Design review: a minibinder against a NIPSNAP domain-containing protein

The starting design is a 78-residue minibinder that the modelling cannot place on its target with confidence. The target is a NIPSNAP domain-containing protein from Pseudonocardiaceae, or possibly one domain of it. No binding measurements enter this review: every structure and every effect is predicted.

Target sequence: MSAEHPIVARMRLLRRMGFHQDCIYDECFATVTVYFWRVWRGVRDAVLAYSADECSAYRVWAEDFDERNPFVVDADLRLWGRVGDFLDVTAELLSLAHPRAPGHFPSGQPPAR

Starting design: NSLGYFYMGGAENEEKAIKIAEKLLEEAKKENYDKEKIRKLVDELFEIMMFARPLKKEDMKKIVEVLRKVAKKVEEEQ

Predicted starting complex, target first:
């Protein structure tokens, strides 16, 4: 039995959870960023992996997302954001309750609407 | 350490990545290409990019171009 590296296993989990996997080449700095993203129930989740040890992840309403620059999301627009290693940021991202989930309200009350 | 990509020198990482990209392009040219082989090769390239950073600008650009060309061909069949 061959053991799968935890990072490879997490990349596979992201694909199962609906993330697309792409790369972004920055001609200015001659660098590549591995980019994982999904649009899920109106939010865009994204992970920008500069390396396995240096990642930036965020969640934003899909309607607020600017596809032309996934590296920059205004702090006022982010529903959540974190920097850290790949396993930590993706574990936290996958654990987030959806902003429209029933348990999102204090004391469990559903929205009045 | 079983994941030598973190600890390999830049020249070794570049040589491996370019060889994988060449294999990927050669397989994608076939009328009867093996989708599983394509998937494994793509996974290997992304692993190198996740674990290692010191690739030359020219090699990085080539790798990205190969990945996009292969994604386009696979997309036409899915």
């Amino acid at each position: 039995m061959s053991a799968e590296h935890p990072i490879v296993a997490r990349m596979r989990l992201l694909r199962r959870m609906g993330f697309h996997q792409d790369c972004i080449y920055d001609e200015c700095f001659a660098t590549v960023t591995v980019y994982f993203w999904r649009v899920w129930r109106g939010v865009r989740d994204a992970v920008l992996a500069y390396s396995a040890d240096e990642c930036s992840a965020y969640r934003v309403w899909a309607e607020d997302f600017d596809e032309r620059n996934p590296f920059v999301v205004d702090a006022d627009l982010r529903l959540w954001g974190r920097v850290g290693d790949f396993l930590d940021v993706t574990a936290e991202l996958l654990s987030l309750a959806h902003p429209r989930a029933p348990g999102h309200f204090p004391s469990g009350q559903p929205p009045a609407r | 350490n079983s994941l030598g990509y973190f600890y390999m020198g830049g020249a070794e990482n570049e040589e491996k990545a370019i060889k994988i990209a060449e294999k990927l392009l050669e397989e994608a040219k076939k009328e009867n290409y093996d989708k599983e082989k394509i998937r494994k090769l793509v996974d290997e390239l992304f692993e190198i990019m996740m674990f290692a950073r010191p690739l030359k600008k020219e090699d990085m650009k080539k790798i990205v171009e190969v990945l996009r060309k292969v994604a386009k061909k696979v997309e036409e069949e899915q």

Each mutant is made from the incumbent, the best design so far, and compared with it. Residues belong to the binder unless marked as the target's.

1. M50R and R53K change Met50 in helix 2 and Arg53 in the following loop, neither of which has known contacts. Should the binder carry both, its predicted affinity falls, and they are dropped. The mutant has no reliable placement either, so contacts cannot explain the decline.

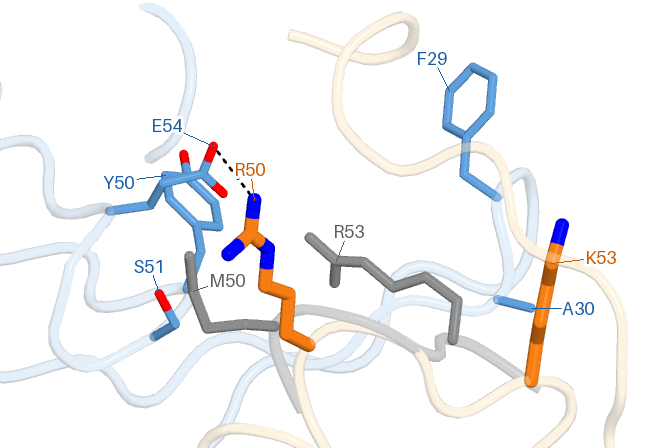
M50R and R53K near target Phe29, Ala30, Tyr50, Ser51 and Glu54, with the old binder laid onto the new pose, old side chains gray, new ones orange and target residues blue. Only one of the repeated predictions is pictured each time, with dashes for its possible hydrogen bonds; the text follows the consensus of the predictions, so the two can differ.

2. F46K puts a charge in place of an aromatic ring in helix 2, and K57V removes a charge from helix 3. Neither old residue has an established partner. The computed consequence for complex formation is a loss, so the starting design stays. The binding mode remains unresolved, and so does the cause.

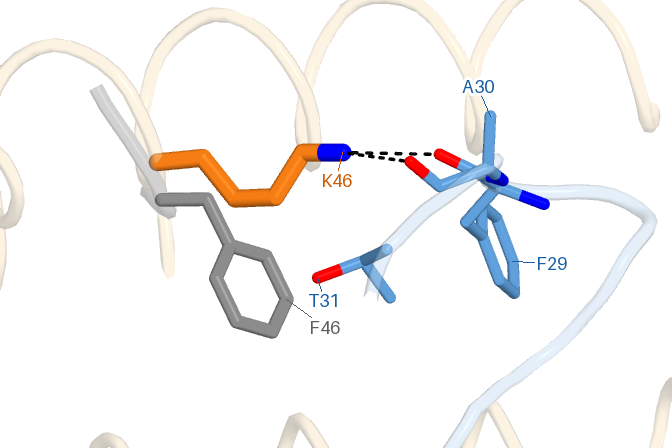
F46K near target Phe29, Ala30 and Thr31, with the old binder laid onto the new pose.

3. K57Y replaces the same unplaced Lys57 with an aromatic residue. In predicted binding, the mutant is about on par with the incumbent, and it is not kept. Tyrosine here does nothing evident to settle the binder on the target.

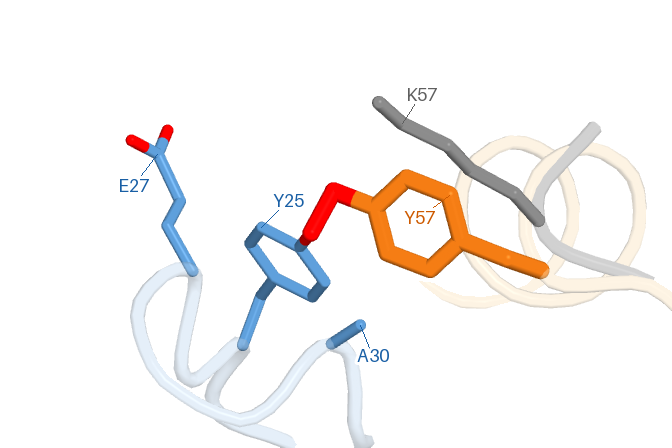
K57Y with target Tyr25, Glu27 and Ala30.

4. K61R and A71K alter Lys61 and Ala71 in helix 3, both without known partners. With these introduced, modelled affinity rises, and the mutant becomes the incumbent. The binder now has a credible placement. Arg61 lies against target Tyr25, hydrogen bonds to it and forms a salt bridge with target Glu27, while Lys71 pairs with target Asp22. Positive charges meeting an acidic stretch plausibly fix the helix in place, though neither edit can be credited alone.

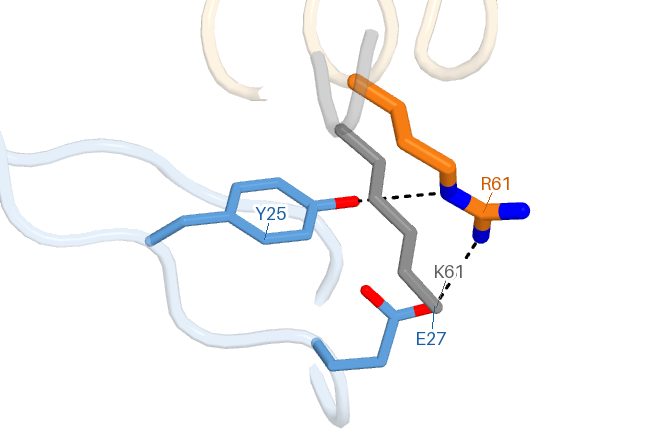
K61R with target Tyr25 and Glu27.

5. S2A changes Ser2, a loop residue with no lasting target contact, and E47T changes Glu47, which rests against target Val8 from helix 2. Following these edits, the target is predicted to be bound less well, and both are discarded. The placement becomes uncertain again. Glu47 is the likelier cause because it sits at the interface, and threonine is shorter, uncharged and less suited to a helix.

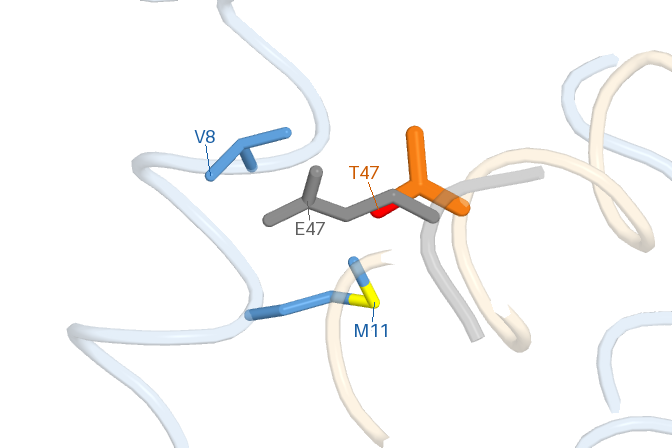
E47T with target Val8 and Met11.

6. R68Y and K71H replace two basic residues in helix 3: Arg68, which grazes target Tyr25, and Lys71, the partner of target Asp22. Should the binder carry them, its predicted affinity falls steeply, and the incumbent stands. No dependable binding mode survives. Histidine is shorter than lysine and mostly neutral, so it probably cannot keep the salt bridge, and the tyrosine removes another positive charge facing acidic residues.

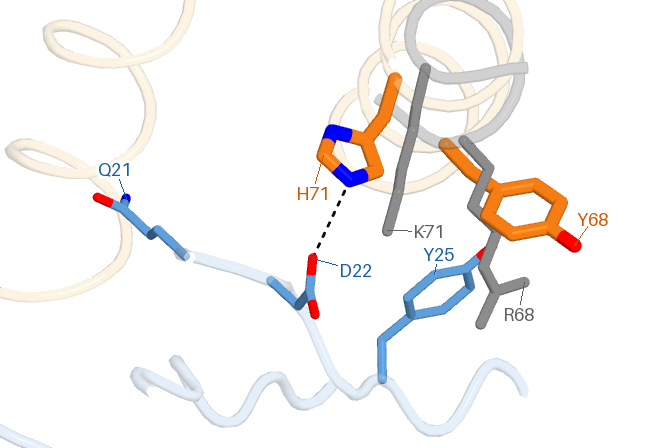
K71H and R68Y with target Gln21, Asp22 and Tyr25.

7. M49R changes Met49, a helix 2 residue lying against target Val32, and K71V replaces the lysine paired with target Asp22. The computed consequence is a large loss of binding, and the pair is rejected. The model can no longer position the binder. Either edit could be responsible, since one brings a charge to a hydrophobic contact and the other removes an ionic partner.

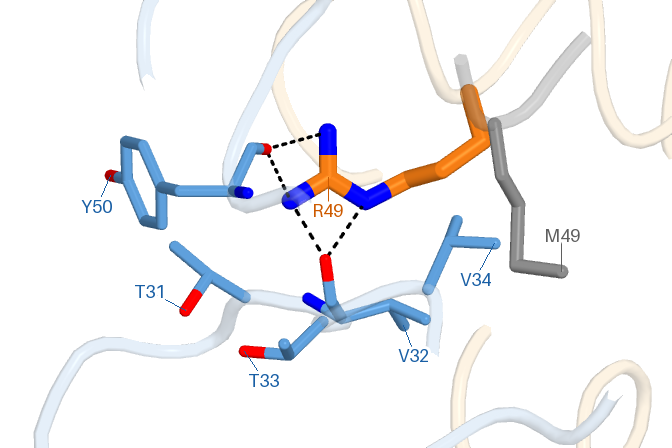
M49R with target Thr31, Val32, Thr33, Val34 and Tyr50.

8. F51W enlarges Phe51, which meets target Ile7 from helix 2, and R68I replaces the arginine brushing target Tyr25. In binding the target, this mutant is predicted to be inferior to the incumbent, which stays. Its orientation is unclear. Tryptophan may be too bulky beside the target's helix, or the charge at 68 may be missed.

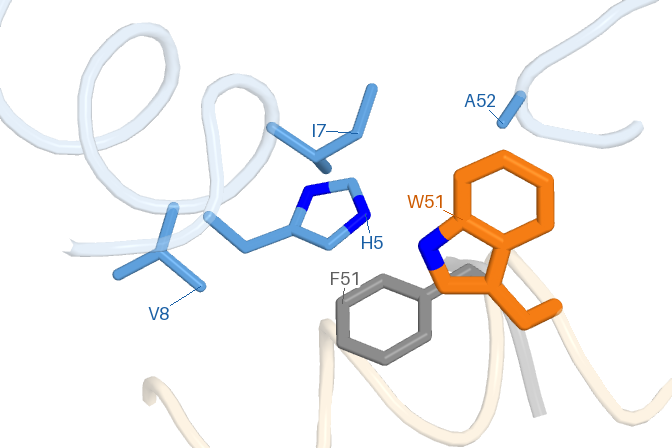
F51W with target His5, Ile7, Val8 and Ala52.

9. D43Q and F46V both fall in helix 2, where Asp43 forms a salt bridge with target Arg15 and Phe46 covers target Gln21, Asp22, Cys23 and Val34. With these introduced, expected affinity falls, and neither is retained. The complex loses its definition. Glutamine cannot supply the charge that arginine attracts, and branched valine may suit the helix poorly, but the two effects cannot be separated.

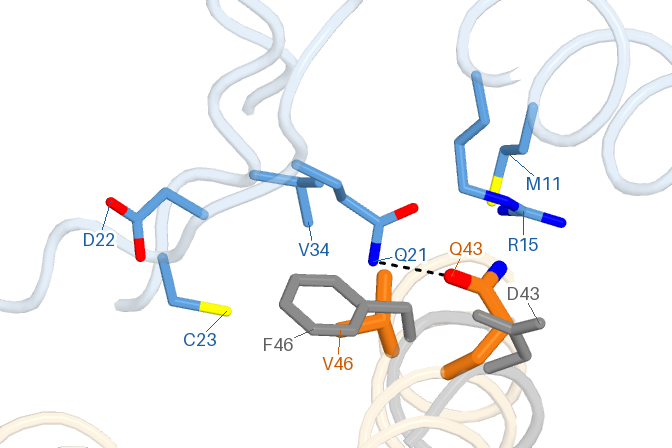
F46V and D43Q with target Met11, Arg15, Gln21, Asp22, Cys23 and Val34.

10. M50L changes Met50, which nestles among target Ile7, Met11, Val34, Ala49, Ala52 and Phe86 and makes a backbone hydrogen bond with that Ala52. R61K returns Arg61, the partner of target Tyr25 and Glu27, to lysine. Following these edits, modelled binding is weaker, and the incumbent holds. The placement is again doubtful. Leucine may fit the pocket less well than slender, flexible methionine, and lysine lacks arginine's flat, hydrogen-bonding head.

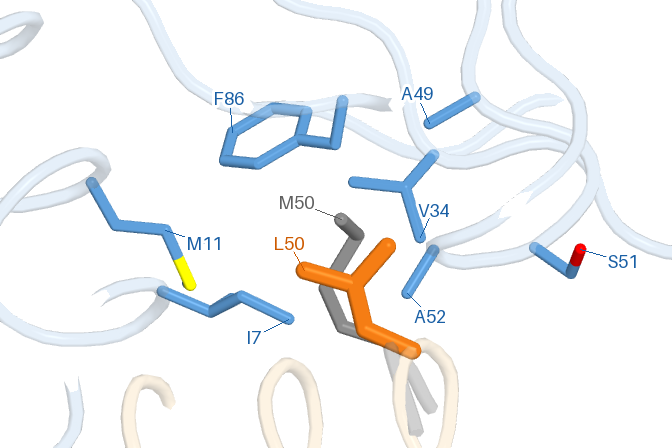
M50L with target Ile7, Met11, Val34, Ala49, Ser51, Ala52 and Phe86.

11. F46A strips the ring from Phe46, which lies over target Gln21, Asp22, Cys23 and Val34. Should the binder carry this edit, its predicted affinity rises sharply, making it the new incumbent. Ala46 still touches target Gln21 and Val34, and the binder shifts. Val42 now reaches target Asp22 and Cys23, and Asp43 hydrogen bonds to target Gln21, while Lys57 leaves target Ala30 and Arg61 leaves target Tyr25. The ring probably kept helix 2 from seating well. Lysine and valine at 46 fared poorly, but both are larger than alanine and came with other edits.

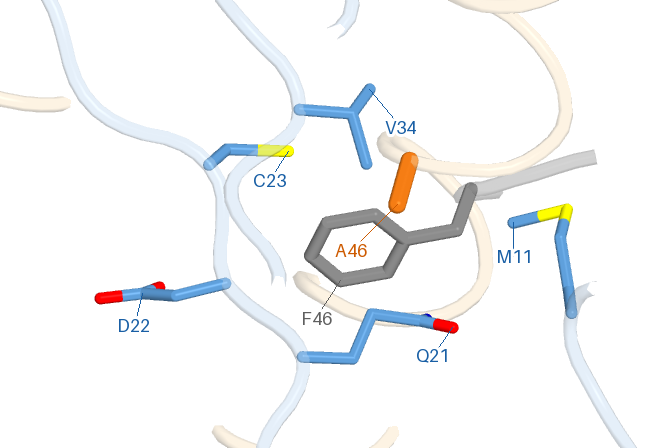
F46A with target Met11, Gln21, Asp22, Cys23 and Val34.

12. V42A trims Val42, the helix 2 residue now against target Asp22 and Cys23. The computed consequence for complex formation is a loss, and valine stays. Ala42 only skims target Cys23, and Lys71 loses both its salt bridge with target Asp22 and its hydrogen bond to the backbone of target Cys23. Some bulk at 42 may help hold the arrangement that Lys71 needs.

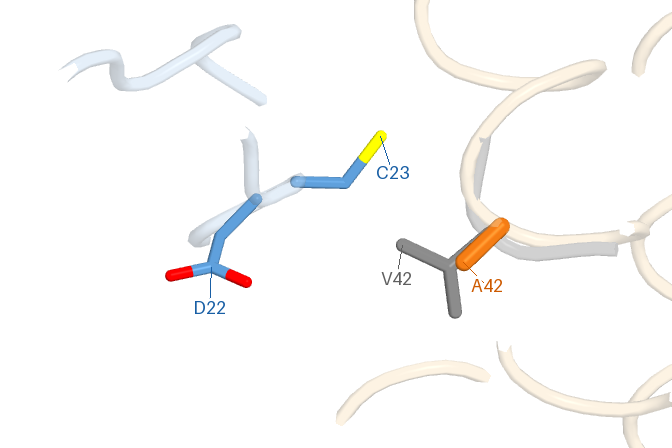
V42A with target Asp22 and Cys23.

13. L45E puts an acid in place of Leu45, which touches target Cys23 from helix 2. V64L lengthens Val64, which sits against target Tyr25, Glu27, Ala30 and Thr31 from helix 3. In predicted binding, the mutant is far inferior to the incumbent and is set aside. Glu45 finds no stable partner, Leu64 meets target Tyr25 and Val32, and the binder moves, pulling Val42 off target Asp22 and Cys23 and Met60 off target Thr31. New salt bridges from Glu47 to target Arg12 and Arg15 do not compensate. A charge in a hydrophobic position or extra bulk at 64 could each disturb the fit.

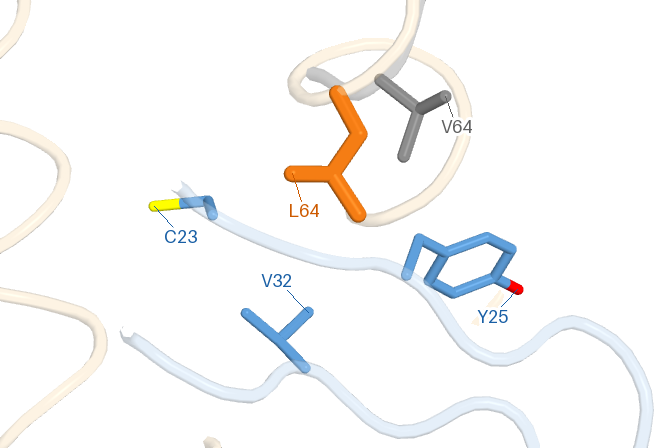
V64L with target Cys23, Tyr25 and Val32, the old binder being laid onto the new pose.

14. E47Q neutralizes Glu47, now resting on target Met11, and L67I reshapes Leu67, which fits against target Cys23, Tyr25 and Val32 from helix 3. With these introduced, modelled affinity falls sharply, and both are dropped. No trustworthy placement remains. Though both edits look conservative, glutamine gives up a charge near the target's arginines, and isoleucine moves the branch toward the backbone. Either might account for the loss.

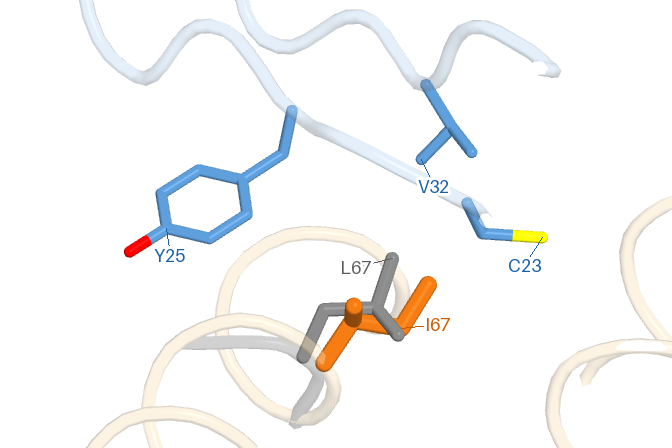
L67I with target Cys23, Tyr25 and Val32, the mutant being laid onto the earlier design's pose.

15. M50P replaces the methionine that fills the target's hydrophobic pocket and hydrogen bonds through its backbone to target Ala52. Following this edit, the target is predicted to be bound far less well, and Met50 stays. The binder no longer settles in a definite position. Proline cannot reach into the pocket, has no backbone NH and probably distorts the end of helix 2.

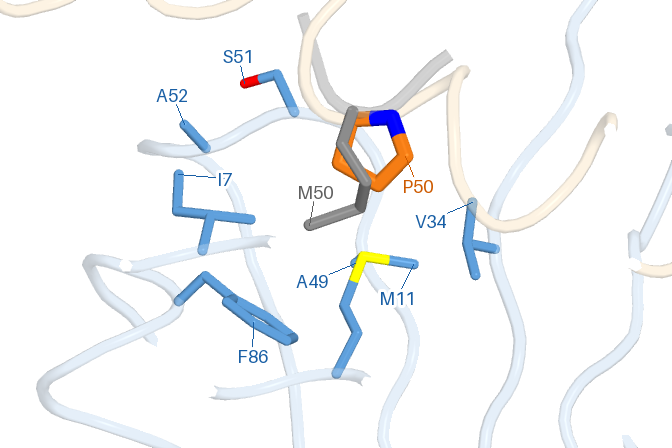
M50P with target Ile7, Met11, Val34, Ala49, Ser51, Ala52 and Phe86.

16. F51E exchanges Phe51, which lies against target His5, Ile7 and Val8, for an acid. Should the binder carry it, predicted affinity holds roughly steady, and the incumbent is unchanged. Glu51 keeps target His5 and Val8, Glu47 gains salt bridges with target Arg12 and Arg15, and Met50 reaches target Ser51. Meanwhile Val42, Leu45 and Ala46 lose target Asp22, Cys23 and Gln21, respectively. The ring appears dispensable, perhaps because these gains and losses cancel.

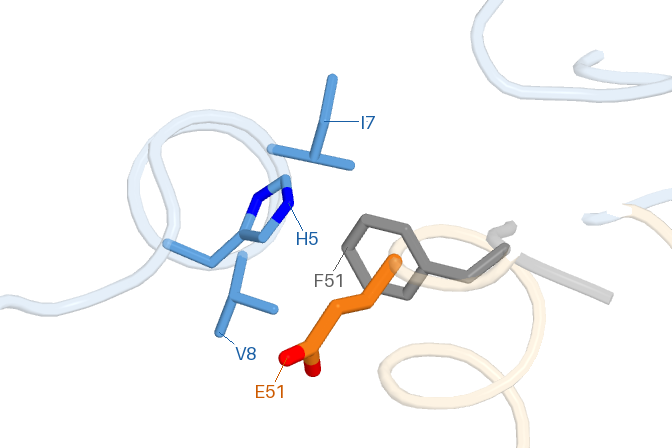
F51E with target His5, Ile7 and Val8.

17. E47D shortens Glu47, which leans on target Met11, by one methylene while keeping its charge. The computed consequence is a large loss of binding, so glutamate is retained. Asp47 hardly reaches target Met11. Charge alone is evidently insufficient: the position probably needs glutamate's length, and aspartate is also less favorable in a helix.

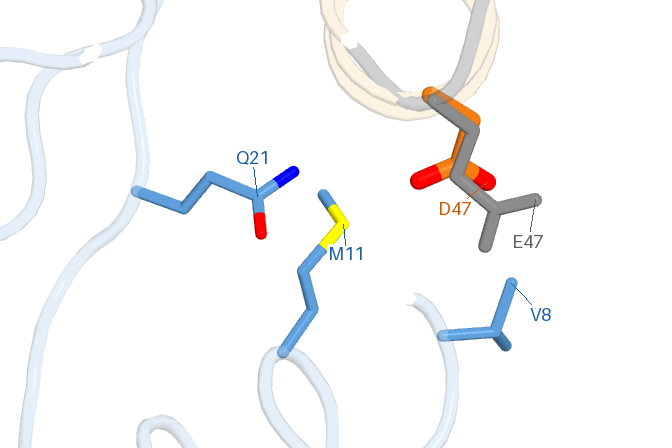
E47D with target Val8, Met11 and Gln21.

18. E47S shrinks the same glutamate beside target Met11. R68K changes Arg68, which now lies along target Tyr25 and Glu27 and forms a salt bridge with the latter. In predicted binding, the mutant is far inferior to the incumbent and is not kept. Its position on the target is unresolved. Serine lacks both reach and charge, which fits the earlier results at 47, although lysine may also be a poor substitute for Arg68.

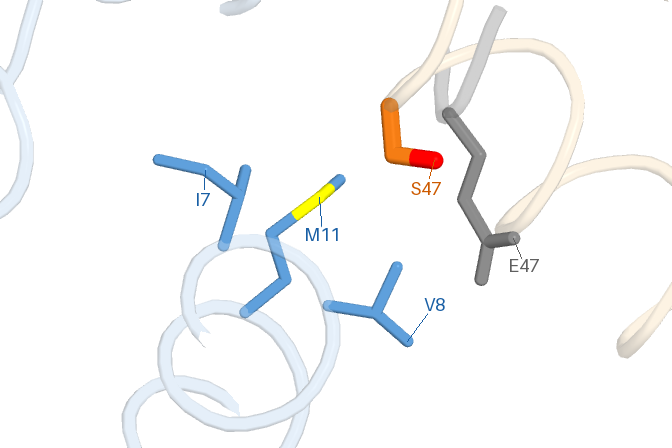
E47S with target Ile7, Val8 and Met11.

19. V42L enlarges Val42, which contacts target Asp22 and Cys23, and F51T shrinks Phe51, which contacts target His5, Ile7 and Val8. With these introduced, modelled affinity rises, and the mutant becomes the incumbent. Leu42 only brushes target Gln21 and Cys23, while Thr51 keeps target His5 and Ile7. Asp43 settles against target Arg15, and Glu47 forms salt bridges with target Arg12 and Arg15. In exchange, Leu45 leaves target Cys23, Val64 leaves target Thr31, and Met50 loses its backbone hydrogen bond. Removing the ring may let helix 2 approach the arginines, but F51E made the same Glu47 bridges without a net gain, so the contacts explain this only partly and neither edit earns sole credit.

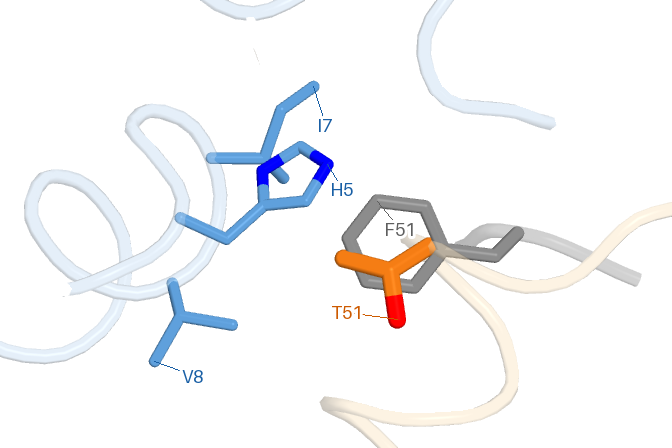
F51T with target His5, Ile7 and Val8.

The best design is mutant 19, which carries V42L, F46A, F51T, K61R and A71K. It is predicted to bind far better than the starting design, with a confidently modelled interface.

Final design: NSLGYFYMGGAENEEKAIKIAEKLLEEAKKENYDKEKIRKLLDELAEIMMTARPLKKEDMRKIVEVLRKVKKKVEEEQ

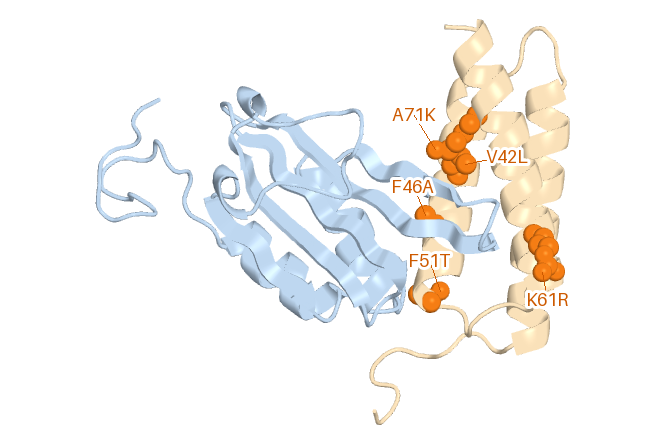
The final complex, with the target pale blue, the binder pale orange and side chains that differ from the start shown as orange spheres.

The predictions favor a binder that lays helices 2 and 3 on the target, with hydrophobic contacts flanked by complementary charges. On helix 2, they favor methionine at 50 for the pocket formed by target Ile7, Met11, Val34, Ala49, Ser51, Ala52 and Phe86, with Met49 against target Val32. Position 46 does best as alanine, the clearest gain from a single edit. Position 47 favors glutamate, long enough to lie across target Val8 and Met11 and charged to meet target Arg12 and Arg15. Asp43 also pairs with target Arg15, and both it and Arg39 hydrogen bond to target Gln21. Position 42 seems to need more bulk than alanine, while 51 needs no aromatic ring.

On helix 3, the predictions favor hydrophobic Met60, Val64 and Leu67 over the target surface running through Cys23, Tyr25 and Ala30 to Val32, with Arg68 and Lys71 meeting target Glu27 and Asp22. Lys57 adds a hydrogen bond to the backbone of target Phe29. Arg61 is carried forward but has no evident contact in the final model, and Glu65 sits near the like charge of target Glu27, a possible repulsion that remains untested.

The edits most clearly disfavored are proline at 50, a shorter acid at 47 and alanine at 42, along with keeping a large ring at 46. Paired edits also argue, less firmly, against placing charges at 45 or 49, removing them from 43, 47, 68 or 71, and assuming that similar hydrophobic residues are interchangeable at 50, 64 or 67.